Client: The target is a human MIF4G domain-containing protein: MGEPSREEYKIQSFDAETQQLLKTALKDPGAVDLEKVANVIVDHSLQDCVFSKEAGRMCYAIIQAESKQAGQSVFRRGLLNRLQQEYQAREQLRARSLQGWVCYVTFICNIFDYLRVNNMPMMALVNPVYDCLFRLAQPDSLSKEEEVDCLVLQLHRVGEQLEKMNGQRMDELFVLIRDGFLLPTGLSSLAQLLLLEIIEFRAAGWKTTPAAHKYYYSEVSD

The starting design is a 64-residue minibinder: MSSDYANLTPAERELNRQDIRRYIAARKAAREAGEDELAIDVDKVVSKNSPFSKLLRSLLKELS

Predicted structure:
Amino acid sequence: MGEPSREEYKIQSFDAETQQLLKTALKDPGAVDLEKVANVIVDHSLQDCVFSKEAGRMCYAIIQAESKQAGQSVFRRGLLNRLQQEYQAREQLRARSLQGWVCYVTFICNIFDYLRVNNMPMMALVNPVYDCLFRLAQPDSLSKEEEVDCLVLQLHRVGEQLEKMNGQRMDELFVLIRDGFLLPTGLSSLAQLLLLEIIEFRAAGWKTTPAAHKYYYSEVSD
Amino acid sequence: MSSDYANLTPAERELNRQDIRRYIAARKAAREAGEDELAIDVDKVVSKNSPFSKLLRSLLKELS
Repeated sequence: MGEPSREEYKIQSFDAETQQLLKTALKDPGAVDLEKVANVIVDHSLQDCVFSKEAGRMCYAIIQAESKQAGQSVFRRGLLNRLQQEYQAREQLRARSLQGWVCYVTFICNIFDYLRVNNMPMMALVNPVYDCLFRLAQPDSLSKEEEVDCLVLQLHRVGEQLEKMNGQRMDELFVLIRDGFLLPTGLSSLAQLLLLEIIEFRAAGWKTTPAAHKYYYSEVSD
Repeated sequence: MSSDYANLTPAERELNRQDIRRYIAARKAAREAGEDELAIDVDKVVSKNSPFSKLLRSLLKELS
């Protein structure tokens, strides 16, 4: 029986009933409704971007606990189905709550980063993640600094792995980013600098020195 | 993808920063004046040899 050190994820942000549900899912996934667990995690991730950027560890731990029971995949399938449902409704989510949309993209990227099948990222997530990044790279999202920040942060986190798995789509995404940086689209100076930063980051092989990062962000503080 | 930005000397880093500042300021000035931001004469605004200036010229060539 695994020790609860992996269960020290920040579940204290949930109410007591939900904490118990999540603790049981980690220790004895057969004793709980794993579809309900997946819904709880996704719903919370859409409302709390601190949770959404870290939820992958909890999701991975539940998937591992579930797989010990003869390879069950109820939680994994429920999680992926919910992510697809929220993706299909993404324009409604964005219109109702820009923060909720940003949290969703953060969450699906965190899931991609943490969830492994045979130590490889889930192939099923490659296109959905790209689709979210492409949506963030459209002109109407590039005019919103919060969405540009989200796009750049996710590319720092998962860009190298995404490129390895589909380099053609990464090239296409960076055409949109190049156009956002260069064309007169009404971007703020901060958004323009963020797009430049990620273009240089990719060109450097997905690596930035500490000095480069400092001067990009110091330029906007003035 | 190469690490063309790795191991810049302090002088090279400062030139690169100055080129970024100059280009962004030129774009802002053109936008505020209602001028064509893409008509900026890059050769008058940024150096020829900084990593940013090379990247910028490459990106502009891709647009054409």

What is the site like?

Consultant: Mostly helical, with hydrophobic residues such as F181, L182, L196 and I199 among charged ones such as R178, E200 and E219. Residues numbered 178 and above are the target's; those up to 64 are the binder's. The structures and binding effects, however plausible, are computed rather than measured.

Client: The starting design, our first baseline, has no reliable placement, so its contacts are unknown. Which direction does predicted binding move with R to N at position 17, F to Y at position 52 and L to W at position 63?

Consultant: Downward. This variant, altered in both helices, also lacks a reliable placement, so contacts offer no explanation.

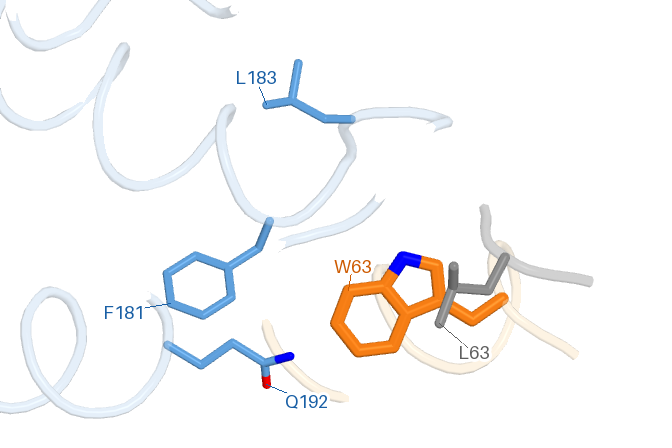
L to W at position 63 near target F181, L183 and Q192, with the old side chain overlaid in gray, the new in orange and the target in blue. Here and below, any dashes link polar atoms that lie close in one sampled model; only those that persist from model to model count as bonds in the text.

Client: Would R to K at position 21, in helix 1, be a gain or a loss?

Consultant: Neither one, as modelled. The charge is conserved, and the placement remains uncertain.

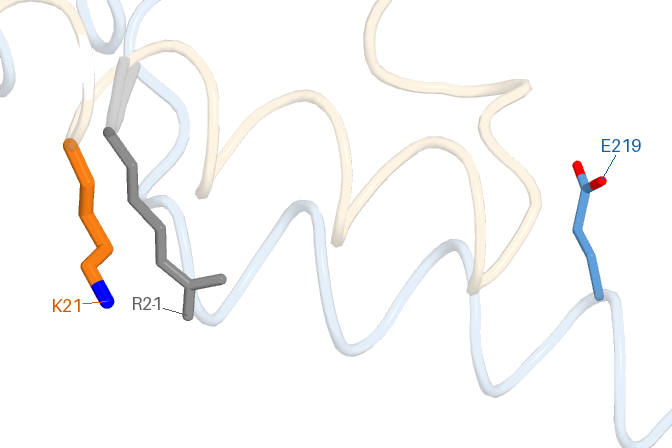
R to K at position 21, with target E219.

Client: Is the variant with I to F at position 24, also in helix 1, a stronger or weaker binder than the baseline?

Consultant: Stronger, by prediction, and it becomes the baseline. The binder now docks convincingly, with F24 against target F181 and Q192. The larger aromatic ring probably supplies an anchor that isoleucine cannot.

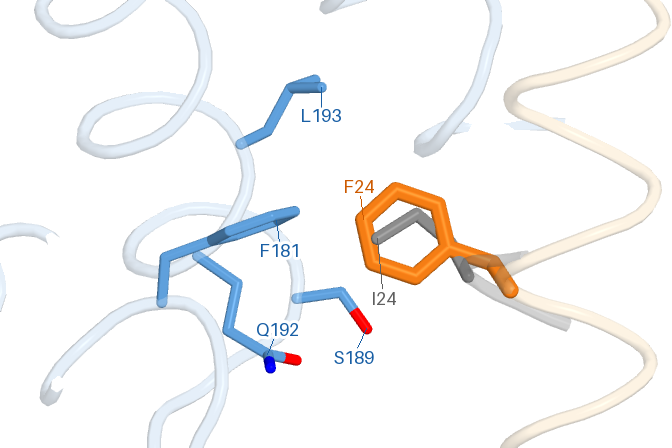
I to F at position 24, with target F181, S189, Q192 and L193.

Client: The next trial combines R to K at position 21, V to L at position 42 and V to I at position 46. R21 forms a salt bridge with target E219; neither loop valine has a lasting target contact. Does this weaken or strengthen binding?

Consultant: It strengthens predicted binding, and all three are kept. K21 only grazes E219, while L42 and I46 remain off the interface. The contacts don't explain the gain, and no single substitution can take the credit.

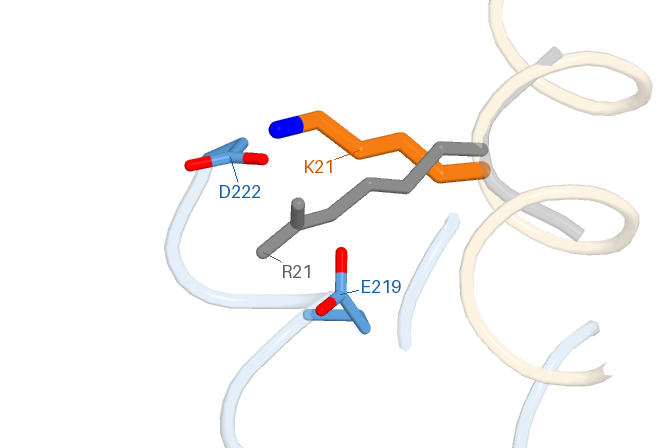
R to K at position 21, with target E219 and D222.

Client: F52, in helix 2, rests against target L196. Is binding diminished with F to Y at position 52?

Consultant: Yes, sharply, in the prediction, and the binder loses its defined placement. The added hydroxyl may be costly to bury against a hydrophobic surface.

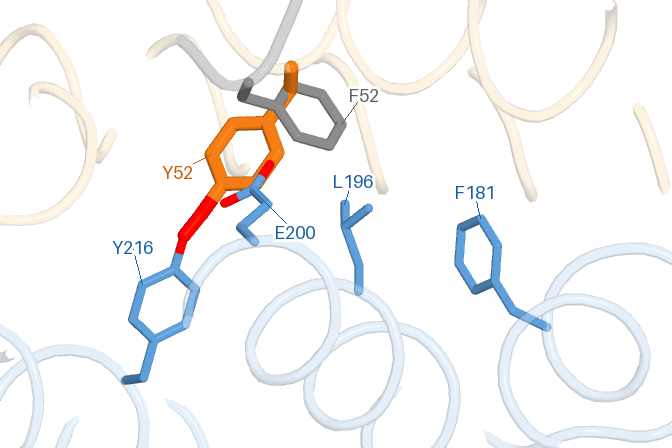
F to Y at position 52, with target F181, L196, E200 and Y216.

Client: Loop residue L38 touches target L182 and P184. Which way does binding move with L to M at position 38?

Consultant: Nowhere; predicted binding stays flat, so leucine remains. Methionine keeps both contacts and adds L183, while others come and go elsewhere. Either hydrophobic side chain seems adequate.

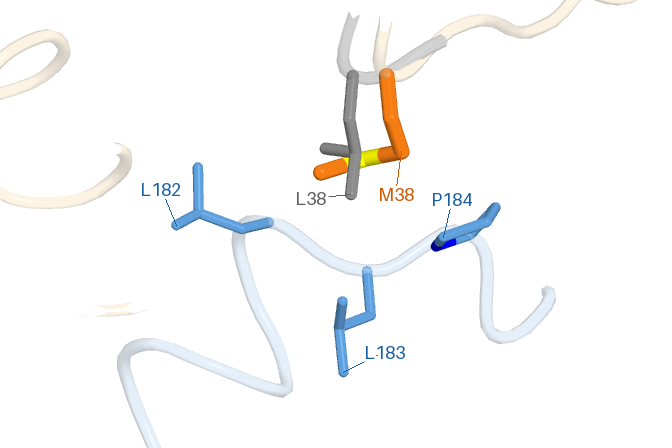
L to M at position 38, with target L182, L183 and P184.

Client: Take N to D at position 16, K to I at position 21 and L to F at position 55. N16 brushes target E200, Y215 and Y216, K21 grazes E219, and L55 lies against I199 and E200. A gain or a loss?

Consultant: A large predicted loss, with no dependable docking. Aspartate might repel E200, or phenylalanine might crowd the interface, but their effects can't be separated.

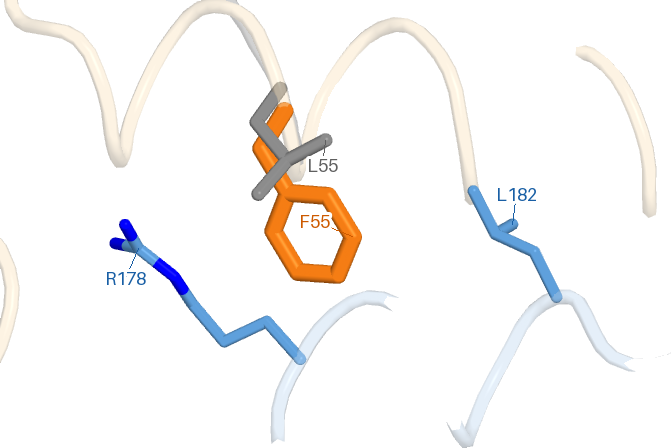
L to F at position 55, old binder overlaid, with target R178 and L182.

Client: P51, in helix 2, has no persistent target contact. Does P to V at position 51 make a stronger or weaker binder?

Consultant: Probably weaker, as computed, so it is dropped. Valine doesn't engage the target either, and contacts gained elsewhere, including binder Y5 with target A203, don't explain a decline.

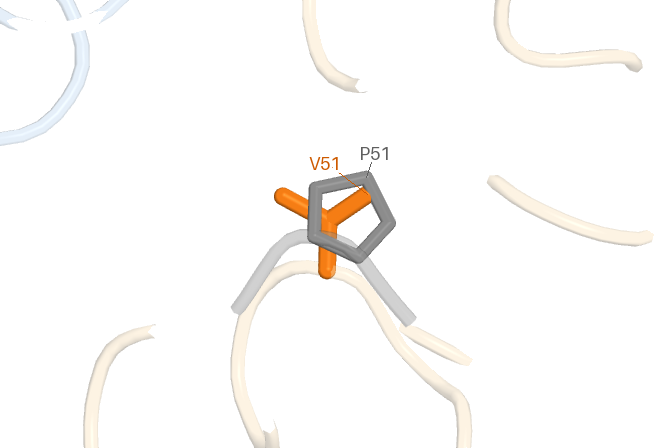
P to V at position 51, with no target residue close enough to show.

Client: In helix 1, E14 and Q18 lack stable target contacts, while I20 meets target L196 and Y216. Do E to F at position 14, Q to I at position 18 and I to L at position 20 weaken or strengthen binding?

Consultant: They greatly weaken predicted binding, and the placement becomes uncertain. Exposed hydrophobic groups or an altered fit against L196 could be responsible.

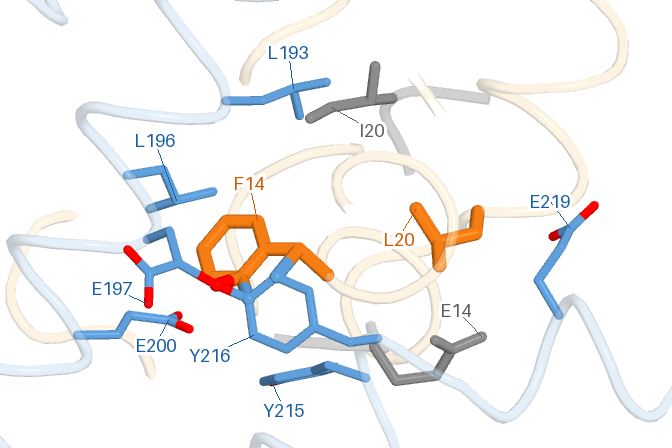
E to F at position 14 and I to L at position 20, old binder overlaid, with target residues including L196, Y215 and Y216.

Client: Back to L38, against target L182 and P184. Is binding diminished with L to E at position 38?

Consultant: Yes, severely, as modelled. Glutamate touches L183 and P184 but leaves L182. Binder Y5 changes partners, I20 loses target L196, and R27 loses its hydrogen bond to the L182 backbone. Since methionine is tolerated, charge on this hydrophobic patch is the likely problem.

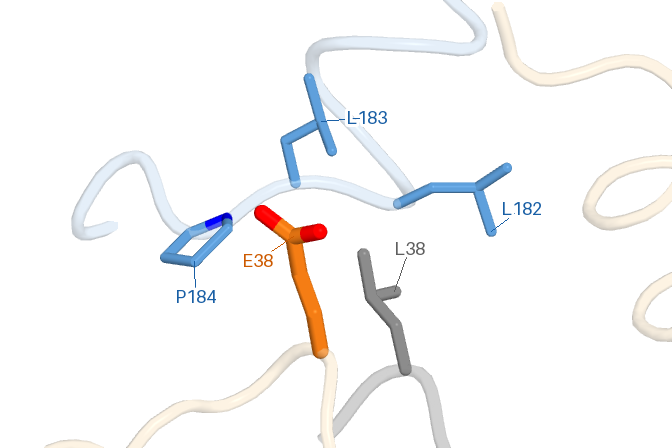
L to E at position 38, with target L182, L183 and P184.

Client: R13 skims target A211, R27 hydrogen-bonds to the L182 backbone, and L55 contacts I199 and E200. Which direction does binding move with R to F at position 13, R to L at position 27 and L to N at position 55?

Consultant: Steeply downward in the prediction, leaving no convincing placement. Leucine's side chain cannot make that hydrogen bond, and polar asparagine probably suits I199 poorly, though neither effect is isolated.

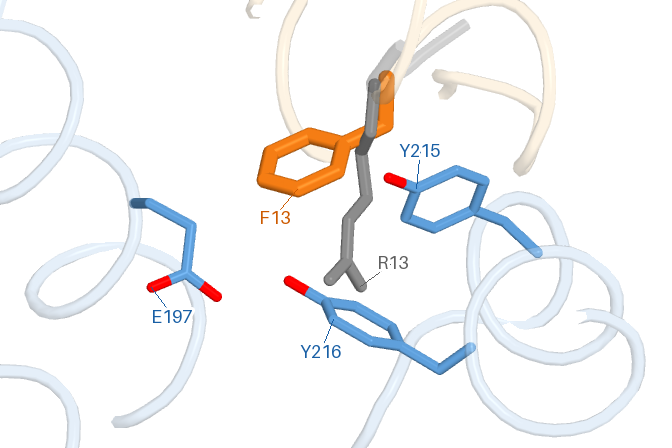
R to F at position 13, old binder overlaid, with target E197, Y215 and Y216.

Client: Would P to A at position 51, where proline sits off the interface, be a gain or a loss?

Consultant: A predicted gain, and it joins the baseline. Alanine makes no lasting target contact either. It may stabilize helix 2, since it favors helices more than proline or beta-branched valine does.

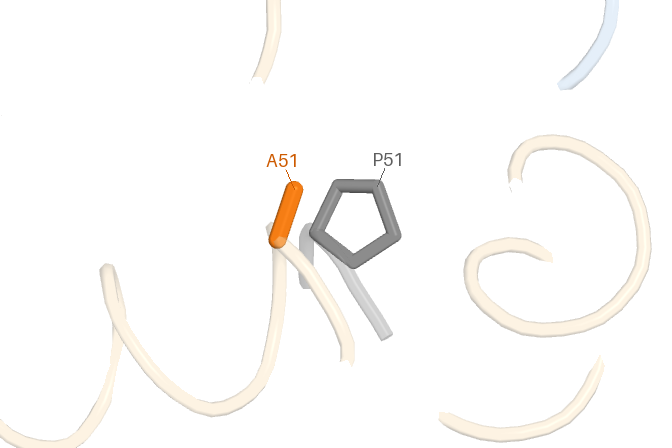
P to A at position 51, with no target residue close enough to show.

Client: Loop residue A39 has no regular partner on the target. Is the variant with A to D at position 39 stronger or weaker?

Consultant: Slightly stronger, as computed, and it is carried forward. Aspartate finds no partner there either, so contacts leave this unexplained.

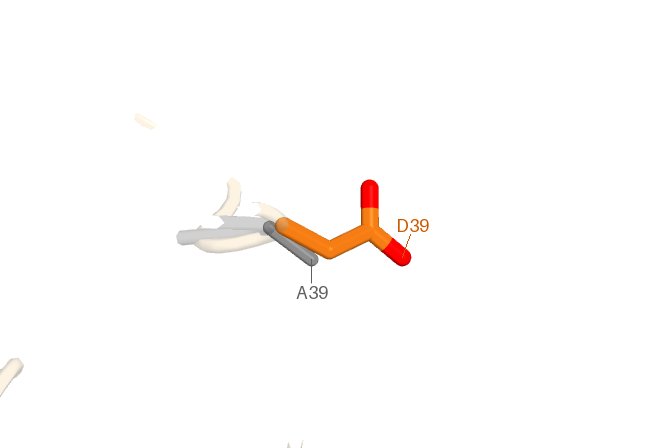
A to D at position 39, with no target residue close enough to show.

Client: In this baseline, K21 has no consistent target contact. Does K to R at position 21 weaken or strengthen binding?

Consultant: Neither; predicted binding is steady, and lysine stays. Arginine forms a salt bridge with target E219 and a hydrogen bond with Y215. These may only repay the cost of shedding water and immobilizing a flexible side chain.

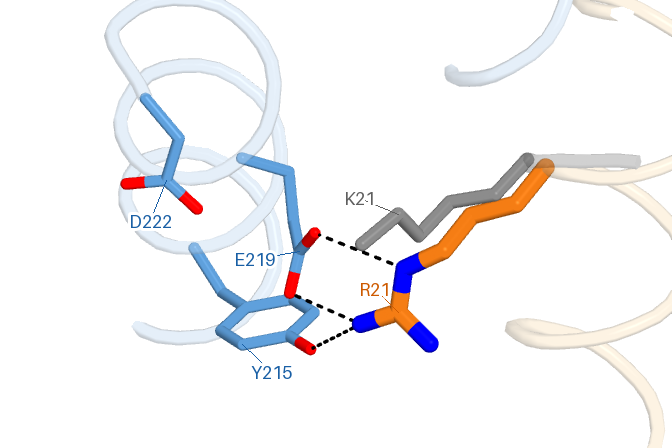
K to R at position 21, with target Y215, E219 and D222.

Client: E14 still doesn't engage the target. Is binding diminished with E to R at position 14?

Consultant: No, predicted binding is undiminished, though no better, so glutamate stays. Contacts shift elsewhere, but R14 also remains off the interface, which probably makes the charge reversal tolerable.

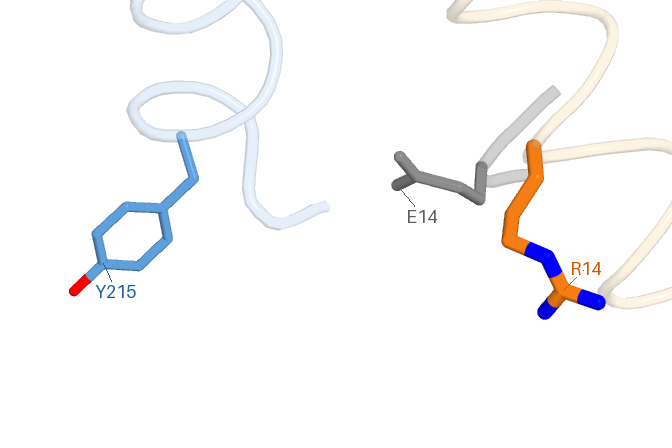
E to R at position 14, with target Y215.

Client: R13 now rests on target A211. Which way does binding move with R to L at position 13?

Consultant: It stays level in the prediction, so the baseline holds. Leucine touches both A211 and A212, perhaps simply standing in for the nonpolar stem of arginine.

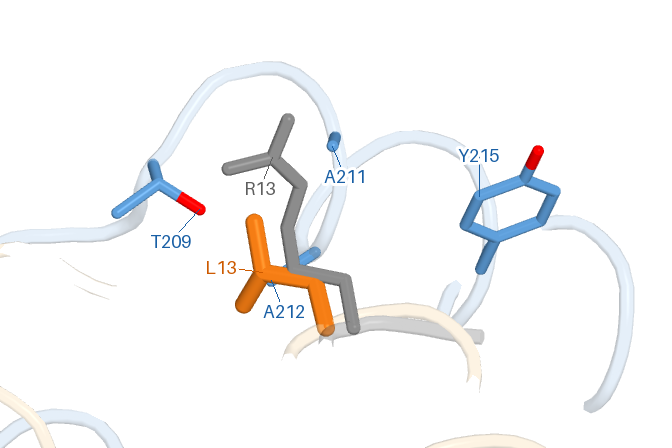
R to L at position 13, with target T209, A211, A212 and Y215.

Client: Which design comes out best overall?

Consultant: This one, predicted to bind far better than the start: MSSDYANLTPAERELNRQDIKRYFAARKAAREAGEDELDIDLDKVISKNSAFSKLLRSLLKELS

Its substitutions leave K21, F24, D39, L42, I46 and A51 in place, and its interface is modelled with confidence.

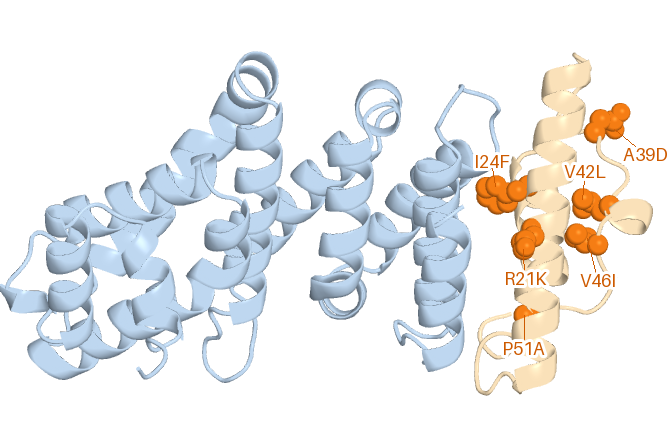
The final complex, with the target pale blue, the binder pale orange and side chains that differ from the start as orange spheres.

Client: What does this target want from a binder?

Consultant: The predictions favor a hydrophobic face built around F24, against target F181, Q192 and L193. Binder I20 and F52 cover target L196, and leucine or methionine at position 38 suits L182 and P184. In helix 2, L55, L59, L60 and L63 extend that face across target F181, L182, L183 and I199.

Polar links accompany it, though none is tested alone: binder Y5 to target E200, R27 to the L182 backbone, and E62 to R178. Off the interface, the predictions favor alanine at position 51, while extra contacts at positions 13 and 21 bring no clear benefit. They argue against tyrosine at position 52, glutamate at position 38 and probably valine at position 51, and suggest caution at positions 20, 27 and 55, where the evidence comes only from combined substitutions.